User: The target is a DUF1292 domain-containing protein: MSVSIKEAAMRRDEEGSYVGKTVFELEGHKAGYEINFFSKKGKDWDYSLSFADEPGSEELFLELDARLEEDDELFDLLLDAALDAEQA

The starting nanobody, numbered sequentially along the chain, is: QVQLVESGGGSVQAGGSLRLSCAASGSISSINAMGWFRQAPGKEREGVAALRLAFERAYYADSVKGRFTVSLDNAKNTVYLQMNSLKPEDTALYYCAAMQFFRSFKNTEANVDYWGQGTQVTVSA

Structure prediction before any mutation:
Amino acid sequence: MSVSIKEAAMRRDEEGSYVGKTVFELEGHKAGYEINFFSKKGKDWDYSLSFADEPGSEELFLELDARLEEDDELFDLLLDAALDAEQA
Amino acid sequence: QVQLVESGGGSVQAGGSLRLSCAASGSISSINAMGWFRQAPGKEREGVAALRLAFERAYYADSVKGRFTVSLDNAKNTVYLQMNSLKPEDTALYYCAAMQFFRSFKNTEANVDYWGQGTQVTVSA
């Protein structure tokens, strides 16, 4: 599955927690996506997934959401984009 | 601010059923997942079930799969936990939780944004 990163950011909040974002597109998906990341210490990460602009297929969204839970390769690719943006 | 009000706890015999309710109010537009945690005496609080609100995708701890069902009433902003085939080891204080972010129960207690007050569930042998 080919991933195209459109935007990425990562910041620290006042408590020192990490708050990140990656906006991306997937081959075969018409809708773009935004994933938002949260971690208190930068080790364990939670997320929220949404459509970036216009809503797309609910079925494809649910498939992607399920994959983000279990597929560390995809999750880490998206997270690393956000982490790399912090160092910029 | 988000307020979470639990109800429905109580005492039942093993094999019985209970249904917990959690009504959410306030600034709920930022909440993306709601769920249930529990804490038995002398144990750490653990995840039980969670629901992503957008498409109502449910998640369960292994110990409750097939026995518990989490669901949402959008009209009332209320999340339910239907607990069937209850066992004495299900005895605990059950907390409603609301989260902006959720991936797995390993992480989730630290990232819970709002907690309810807890409702006691007691299952006797």

Advisor: All structures and binding effects here are a model's estimates, and none has been measured.

User: Would A33V be considered an affinity-maturing substitution?

Advisor: Yes, it is predicted to improve affinity. Neither alanine nor valine at this CDR1 position keeps a steady contact with the target, so contacts don't explain the gain. The larger side chain may help settle the loop. This design becomes the parent.

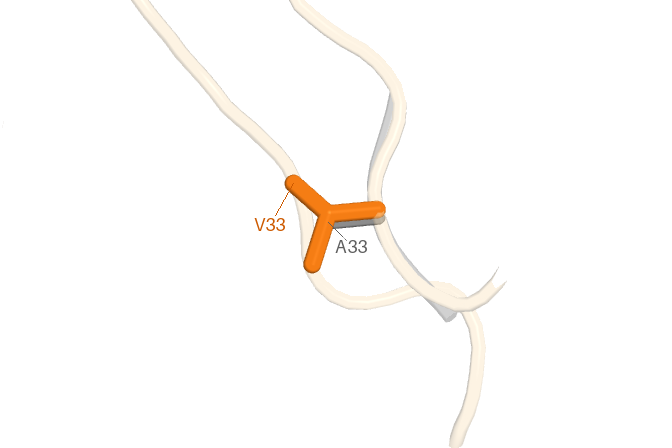
A33V, with no target residue close enough to draw; close-ups show old side chains in gray, new ones in orange and target residues in blue. Here and below, any dashes link polar atoms that lie close in one sampled model; a bond that most other predictions lack is treated as absent in the text.

User: After R52F, does the binder hold the target more or less tightly?

Advisor: Far less tightly, the model suggests. Arg52 in CDR2 hydrogen-bonds to the target's Tyr47, rests against it and forms a salt bridge with Asp65. Phenylalanine offers neither charge nor a hydrogen-bond donor, which may be why the design has no reliable pose.

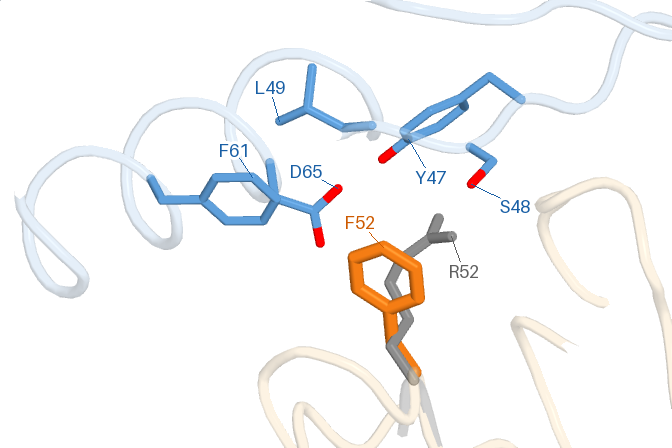
R52F laid onto the parent's pose, near target Tyr47, Phe61 and Asp65.

User: Should R103N go into the affinity-maturation round?

Advisor: No, it is expected to weaken binding severely. Arg103 in CDR3 lies against the target's Tyr47, Glu69 and Phe75, hydrogen-bonds to the backbone of Leu68 and Glu69, and pairs with Asp72. Short, neutral asparagine probably cannot span that site, and the model cannot place this design with confidence.

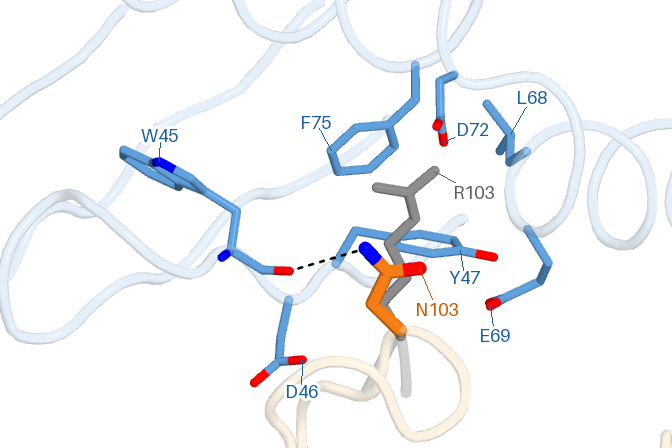
R103N among target Tyr47, Leu68, Glu69, Asp72 and Phe75.

User: Does F55Y undermine what the parent already does well?

Advisor: Yes, predicted binding falls. Phe55 in CDR2 nestles against Glu58, Phe61 and Leu62 on a target helix. Tyrosine adds only a hydroxyl, yet the pose becomes uncertain. That polar group may be hard to accommodate in a largely greasy patch.

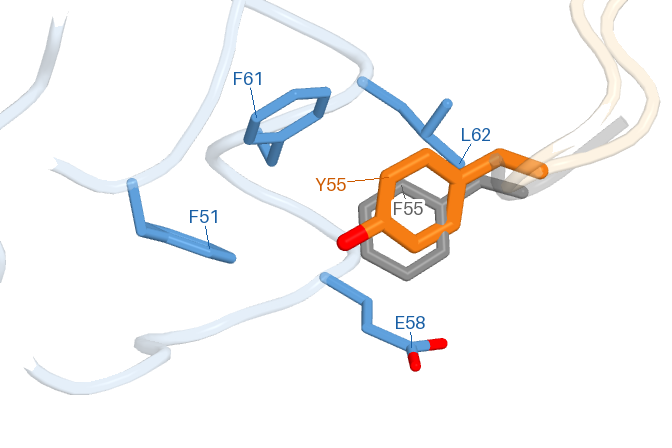
F55Y beside target Phe51, Glu58, Phe61 and Leu62.

User: Explain whether F101E gains or loses affinity compared with the parent.

Advisor: It loses a great deal of predicted affinity, and no dependable pose emerges. Phe101 in CDR3 covers the target's strands at Asn36 to Phe38 and Asp46 to Ser48. Glutamate removes that broad ring and would bring a negative charge near Asp46, both likely penalties.

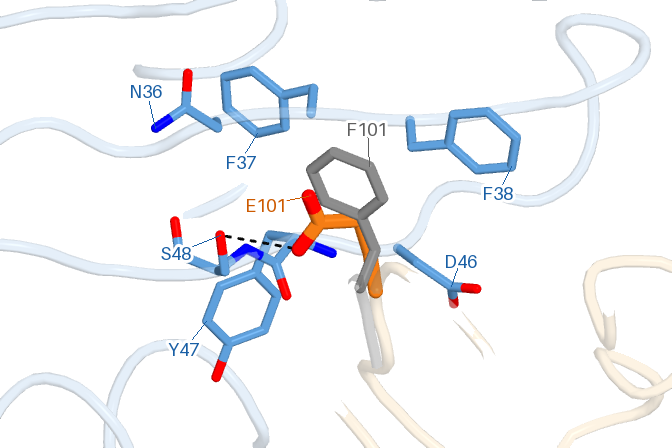
F101E over target Asn36 to Phe38 and Asp46 to Ser48.

User: Does R52Y count as affinity maturation?

Advisor: No, computed affinity erodes sharply, and the binding mode is unresolved. Tyrosine can donate a hydrogen bond, but it cannot replace Arg52's salt bridge to the target's Asp65. A polar ring is apparently no substitute for the flexible, charged side chain.

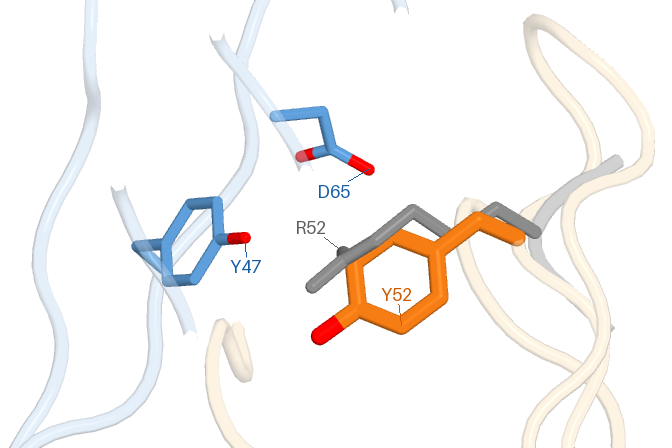
R52Y superposed on the parent's pose, with target Tyr47 and Asp65.

User: With R52S/F55Y, is binding tighter or looser?

Advisor: Much looser in the prediction, with no trustworthy pose. Serine gives up Arg52's charge and its reach toward the target's Tyr47 and Asp65. Tyrosine, already unfavorable alone, again alters the ring facing Phe61 and Leu62. The smaller residue at 52 offers no rescue.

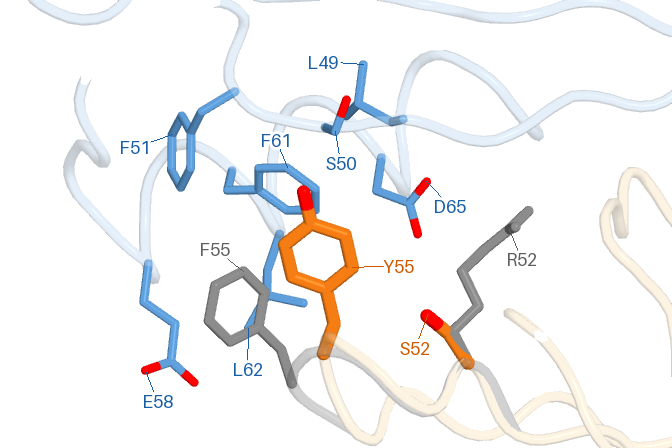
R52S/F55Y overlaid on the parent's pose, near target Phe51, Phe61, Leu62 and Asp65.

User: Does A58P/A110G belong in the maturation round?

Advisor: Yes, it is predicted to boost binding. Position 58 in CDR2 has no lasting target contact before or after. In CDR3, Ala110's backbone hydrogen bond to the target's Lys40 gives way to a glancing contact from glycine. Proline might stiffen one loop while glycine relaxes the other, but the contacts reveal no reason for the gain. Both substitutions join the parent.

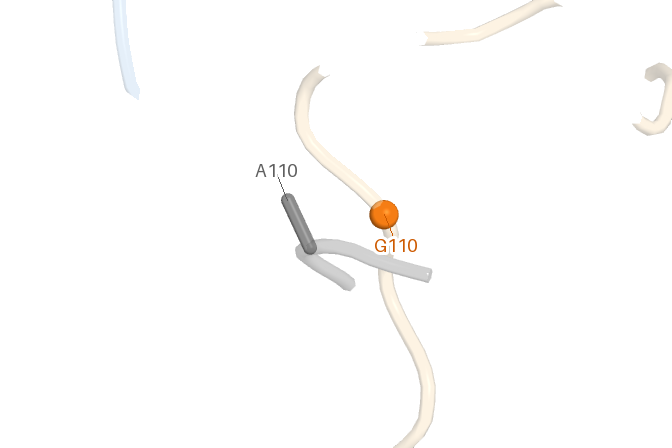
A110G, with no target residue near enough to be shown.

User: Does F55L/G110N compromise the parent's strengths?

Advisor: Yes, modelled binding drops steeply. Leu55 still meets the target's Glu58, Phe61 and Leu62, but misses Phe51, which Phe55 reaches in this parent. Asn110 grazes Asp46 instead of Lys40, and the binder's Arg52 settles against Asp65. Losing an aromatic contact could be costly, though either substitution may be responsible.

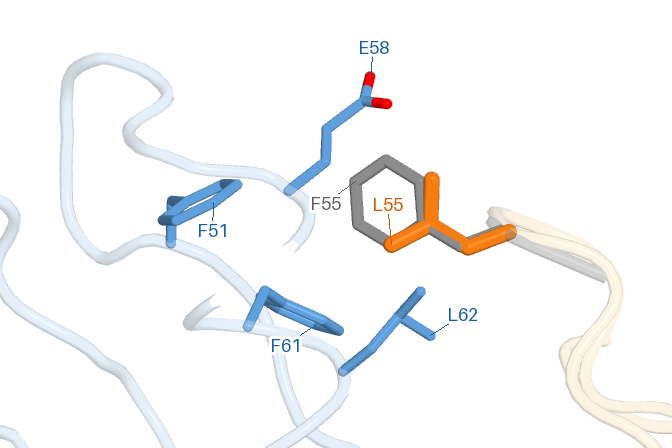
F55L facing target Phe51, Glu58, Phe61 and Leu62.

User: Does R57L gain or lose affinity?

Advisor: It loses heavily, according to the model, and cannot be placed reliably. Arg57 in CDR2 lies along the target's Leu62, Asp65 and Ala66, and forms salt bridges with Asp65 and Glu69. Leucine could supply nonpolar contact but has nothing to offer those acids.

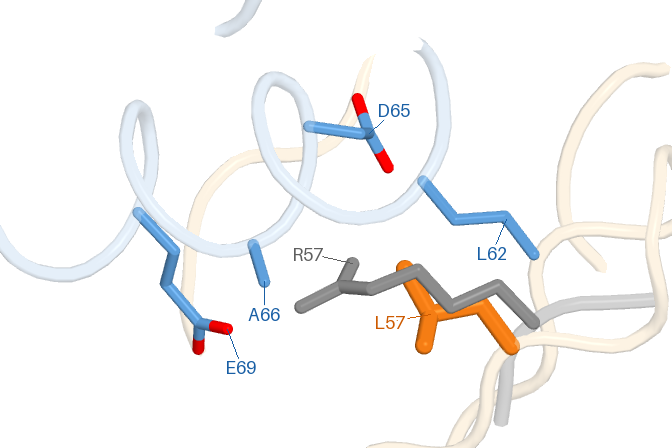
R57L next to target Leu62, Asp65, Ala66 and Glu69.

User: Would R103F mature the binder's affinity?

Advisor: No, predicted affinity is far lower and the pose is in doubt. A ring might seem suited to the target's Tyr47 and Phe75, but it cannot reproduce Arg103's salt bridge to Asp72 or hydrogen bond to the Leu68 backbone. Bulk alone seems insufficient.

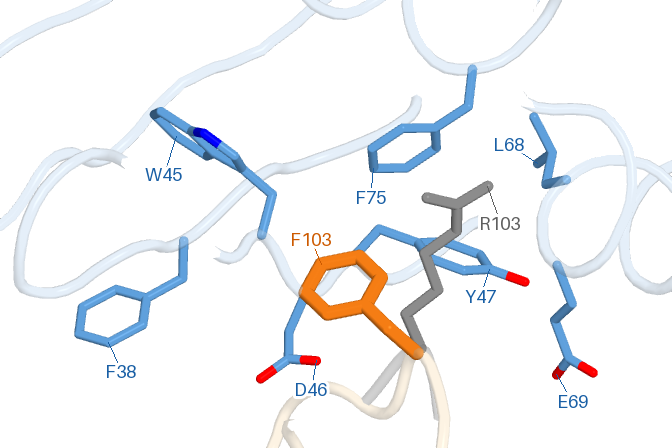
R103F laid onto the parent's pose, near target Tyr47, Leu68, Glu69 and Phe75.

User: After R52H/N107G, is the grip stronger or weaker?

Advisor: Weaker, by prediction. His52 keeps no steady hold on the target, giving up arginine's bonds to Tyr47 and Asp65. In CDR3, Asn107 leans on Asp44 and hydrogen-bonds to Asp46 and the Trp45 backbone, whereas glycine only brushes Asp44. The binder's Thr108 picks up a hydrogen bond to Asp46, perhaps compensating in part, while its Arg57 leaves Leu62. The cost cannot be divided between the substitutions.

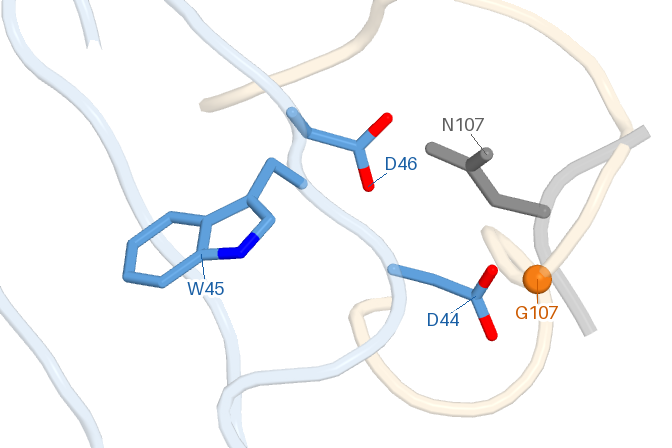
N107G alongside target Asp44, Trp45 and Asp46.

User: Should V33A/G110A go forward for maturation?

Advisor: No, the pair is expected to reduce binding. Ala110 restores the backbone hydrogen bond to the target's Lys40, and the binder's Asn111 gains contact with Asp46, while position 33 stays out of steady contact. Added contacts evidently don't guarantee improvement. The result fits the earlier benefit of Val33 but doesn't isolate Gly110.

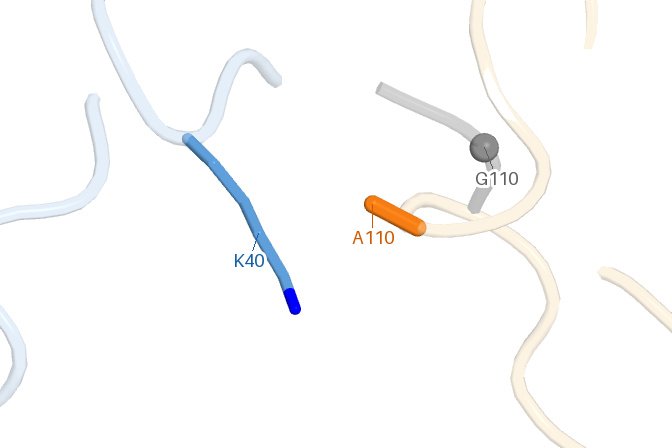
G110A near target Lys40.

User: Does R57F/R103Y undercut the parent?

Advisor: Yes, drastically in the model, which finds no convincing pose. The binder loses Arg57's salt bridges to the target's Asp65 and Glu69, along with Arg103's to Asp72. Neutral rings presumably suit this acidic surface poorly.

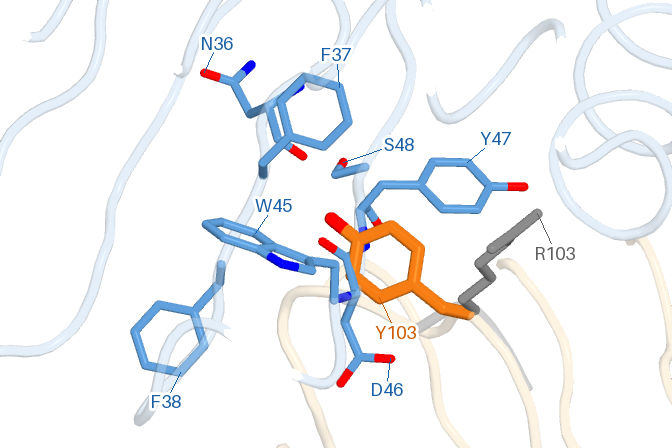
R103Y superposed on the parent's pose, near target Phe38, Trp45, Asp46 and Tyr47.

User: How does affinity change with R57W?

Advisor: It is predicted to fall a long way. Tryptophan only skims the target's Leu62, Ala66 and Glu69, and arginine's salt bridges vanish. The binder's Arg103 and Asn111 gain contact with Asp46, but that apparently cannot offset the missing charge.

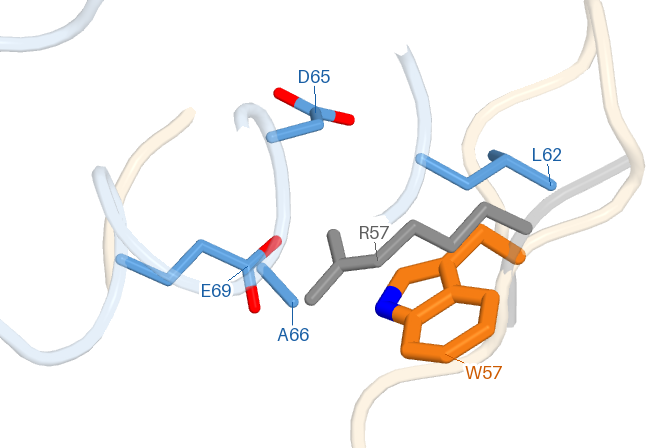
R57W by target Leu62, Asp65, Ala66 and Glu69.

User: Is Y59I an affinity-maturing change?

Advisor: Yes, with a large predicted gain. Tyr59 in CDR2 hydrogen-bonds to the target's Asp65 and Glu69 in the starting design, but in this parent it merely rests against Glu69. Isoleucine keeps that contact, and the binder's Asn111 gains one with Asp46. A compact side chain may fit better once the hydroxyl goes unused, though such modest changes hardly explain the size of the gain. This design is the new parent.

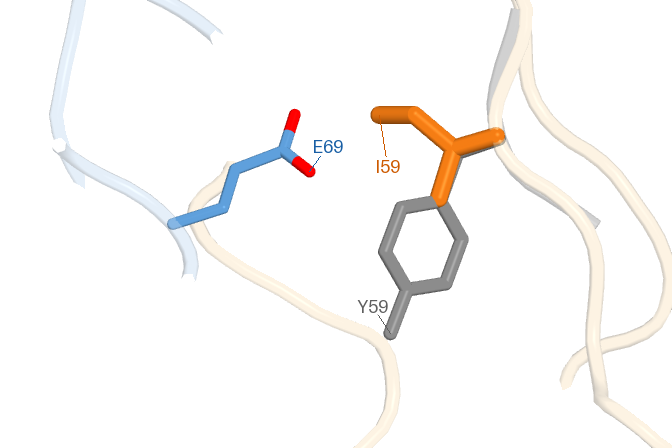
Y59I beside target Glu69.

User: Does the binder hold on more or less firmly with R57I?

Advisor: Much less firmly, the prediction says. Isoleucine still touches the target's Leu62 and Asp65, and the binder's Arg52 gains contact with Asp65. However, the Ala66 contact and this position's salt bridges to Asp65 and Glu69 are gone. As with leucine and tryptophan, lost charge is the likely problem.

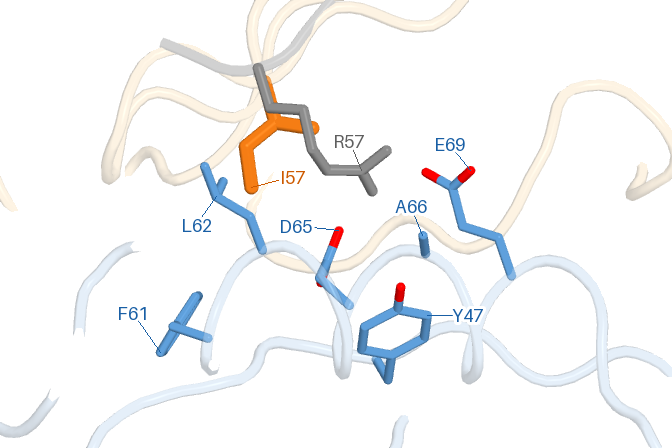
R57I near target Leu62, Asp65, Ala66 and Glu69.

User: Should F102H/N107R enter the maturation round?

Advisor: No, computed binding is far weaker and the pose is unreliable. Phe102 in CDR3 pairs backbone to backbone with the target's Tyr47, which histidine could do in principle. Arginine might complement Asp44 and Asp46, yet be too long to preserve Asn107's hydrogen bonds to Trp45 and Asp46. Either substitution could be unsettling the loop.

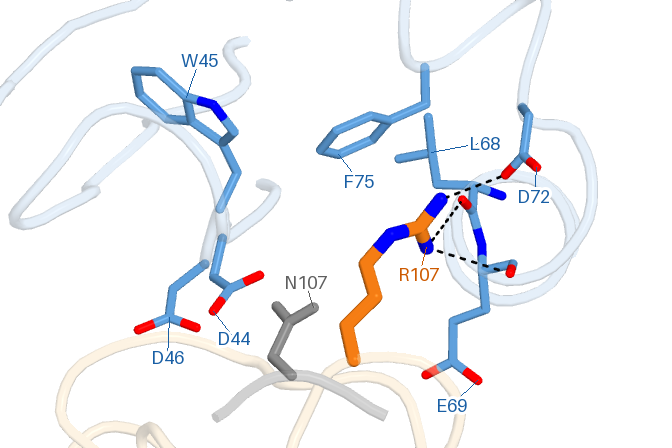
N107R with target Asp44, Trp45, Asp46 and nearby helix residues.

User: Does N111W undermine the parent's hold?

Advisor: No, it keeps pace, with predicted binding about the same. Asn111 in CDR3 touches the target's Phe38 and hydrogen-bonds to Asp46. Tryptophan lies against Phe38 and Lys40 instead, and the backbone hydrogen bond that this parent's Gly110 makes to Lys40 disappears. Extra nonpolar contact may balance the lost bonds. The parent keeps Asn111.

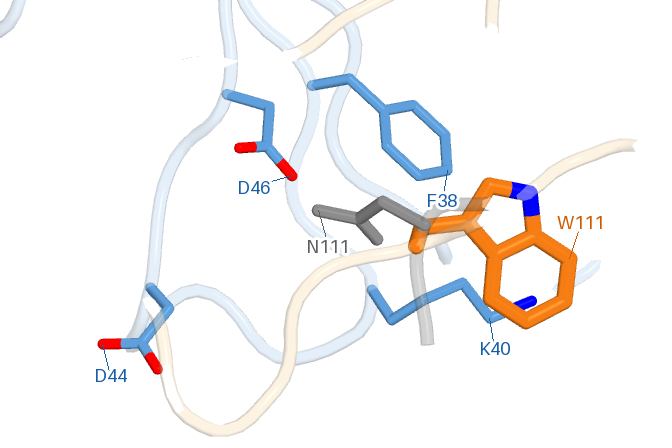
N111W near target Phe38, Lys40, Asp44 and Asp46.

User: Which design is best overall, and what does this target want from a binder?

Advisor: The best carries A33V/A58P/Y59I/A110G, with a confidently modelled interface and far better predicted binding than the start: QVQLVESGGGSVQAGGSLRLSCAASGSISSINVMGWFRQAPGKEREGVAALRLAFERPIYADSVKGRFTVSLDNAKNTVYLQMNSLKPEDTALYYCAAMQFFRSFKNTEGNVDYWGQGTQVTVSA

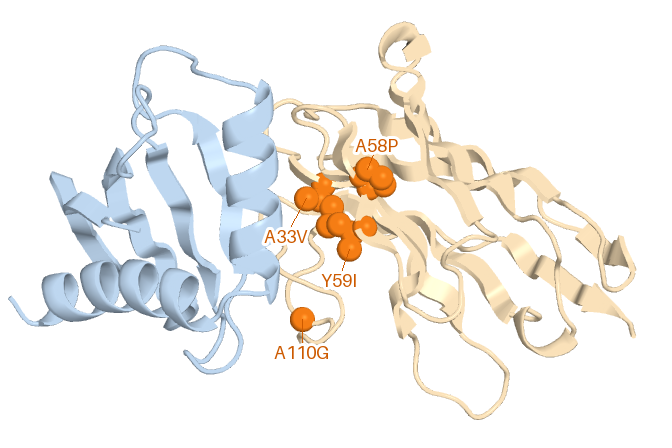
The final complex, with the target pale blue, the binder pale orange and the changed side chains as orange spheres.

The predictions favor long, positively charged side chains facing the target's acidic helical surface: binder Arg52 and Arg57 at Asp65 and Glu69, and Arg103 at Asp72. Every design replacing any of them fares worse. They also favor phenylalanine at binder position 55, against the target's Phe51, Phe61 and Leu62, and at 101, across its strands.

The binder's Asn32, Asn107 and Phe102 backbone add hydrogen bonds along the target's Trp45 to Ser48, though none is tested alone. The gains lie around this core, with compact Ile59, Val33 and the Pro58/Gly110 pair, while position 111 accepts asparagine or tryptophan. The predictions argue against trading the arginines for neutral residues, adding a hydroxyl at 55 or putting an acid at 101.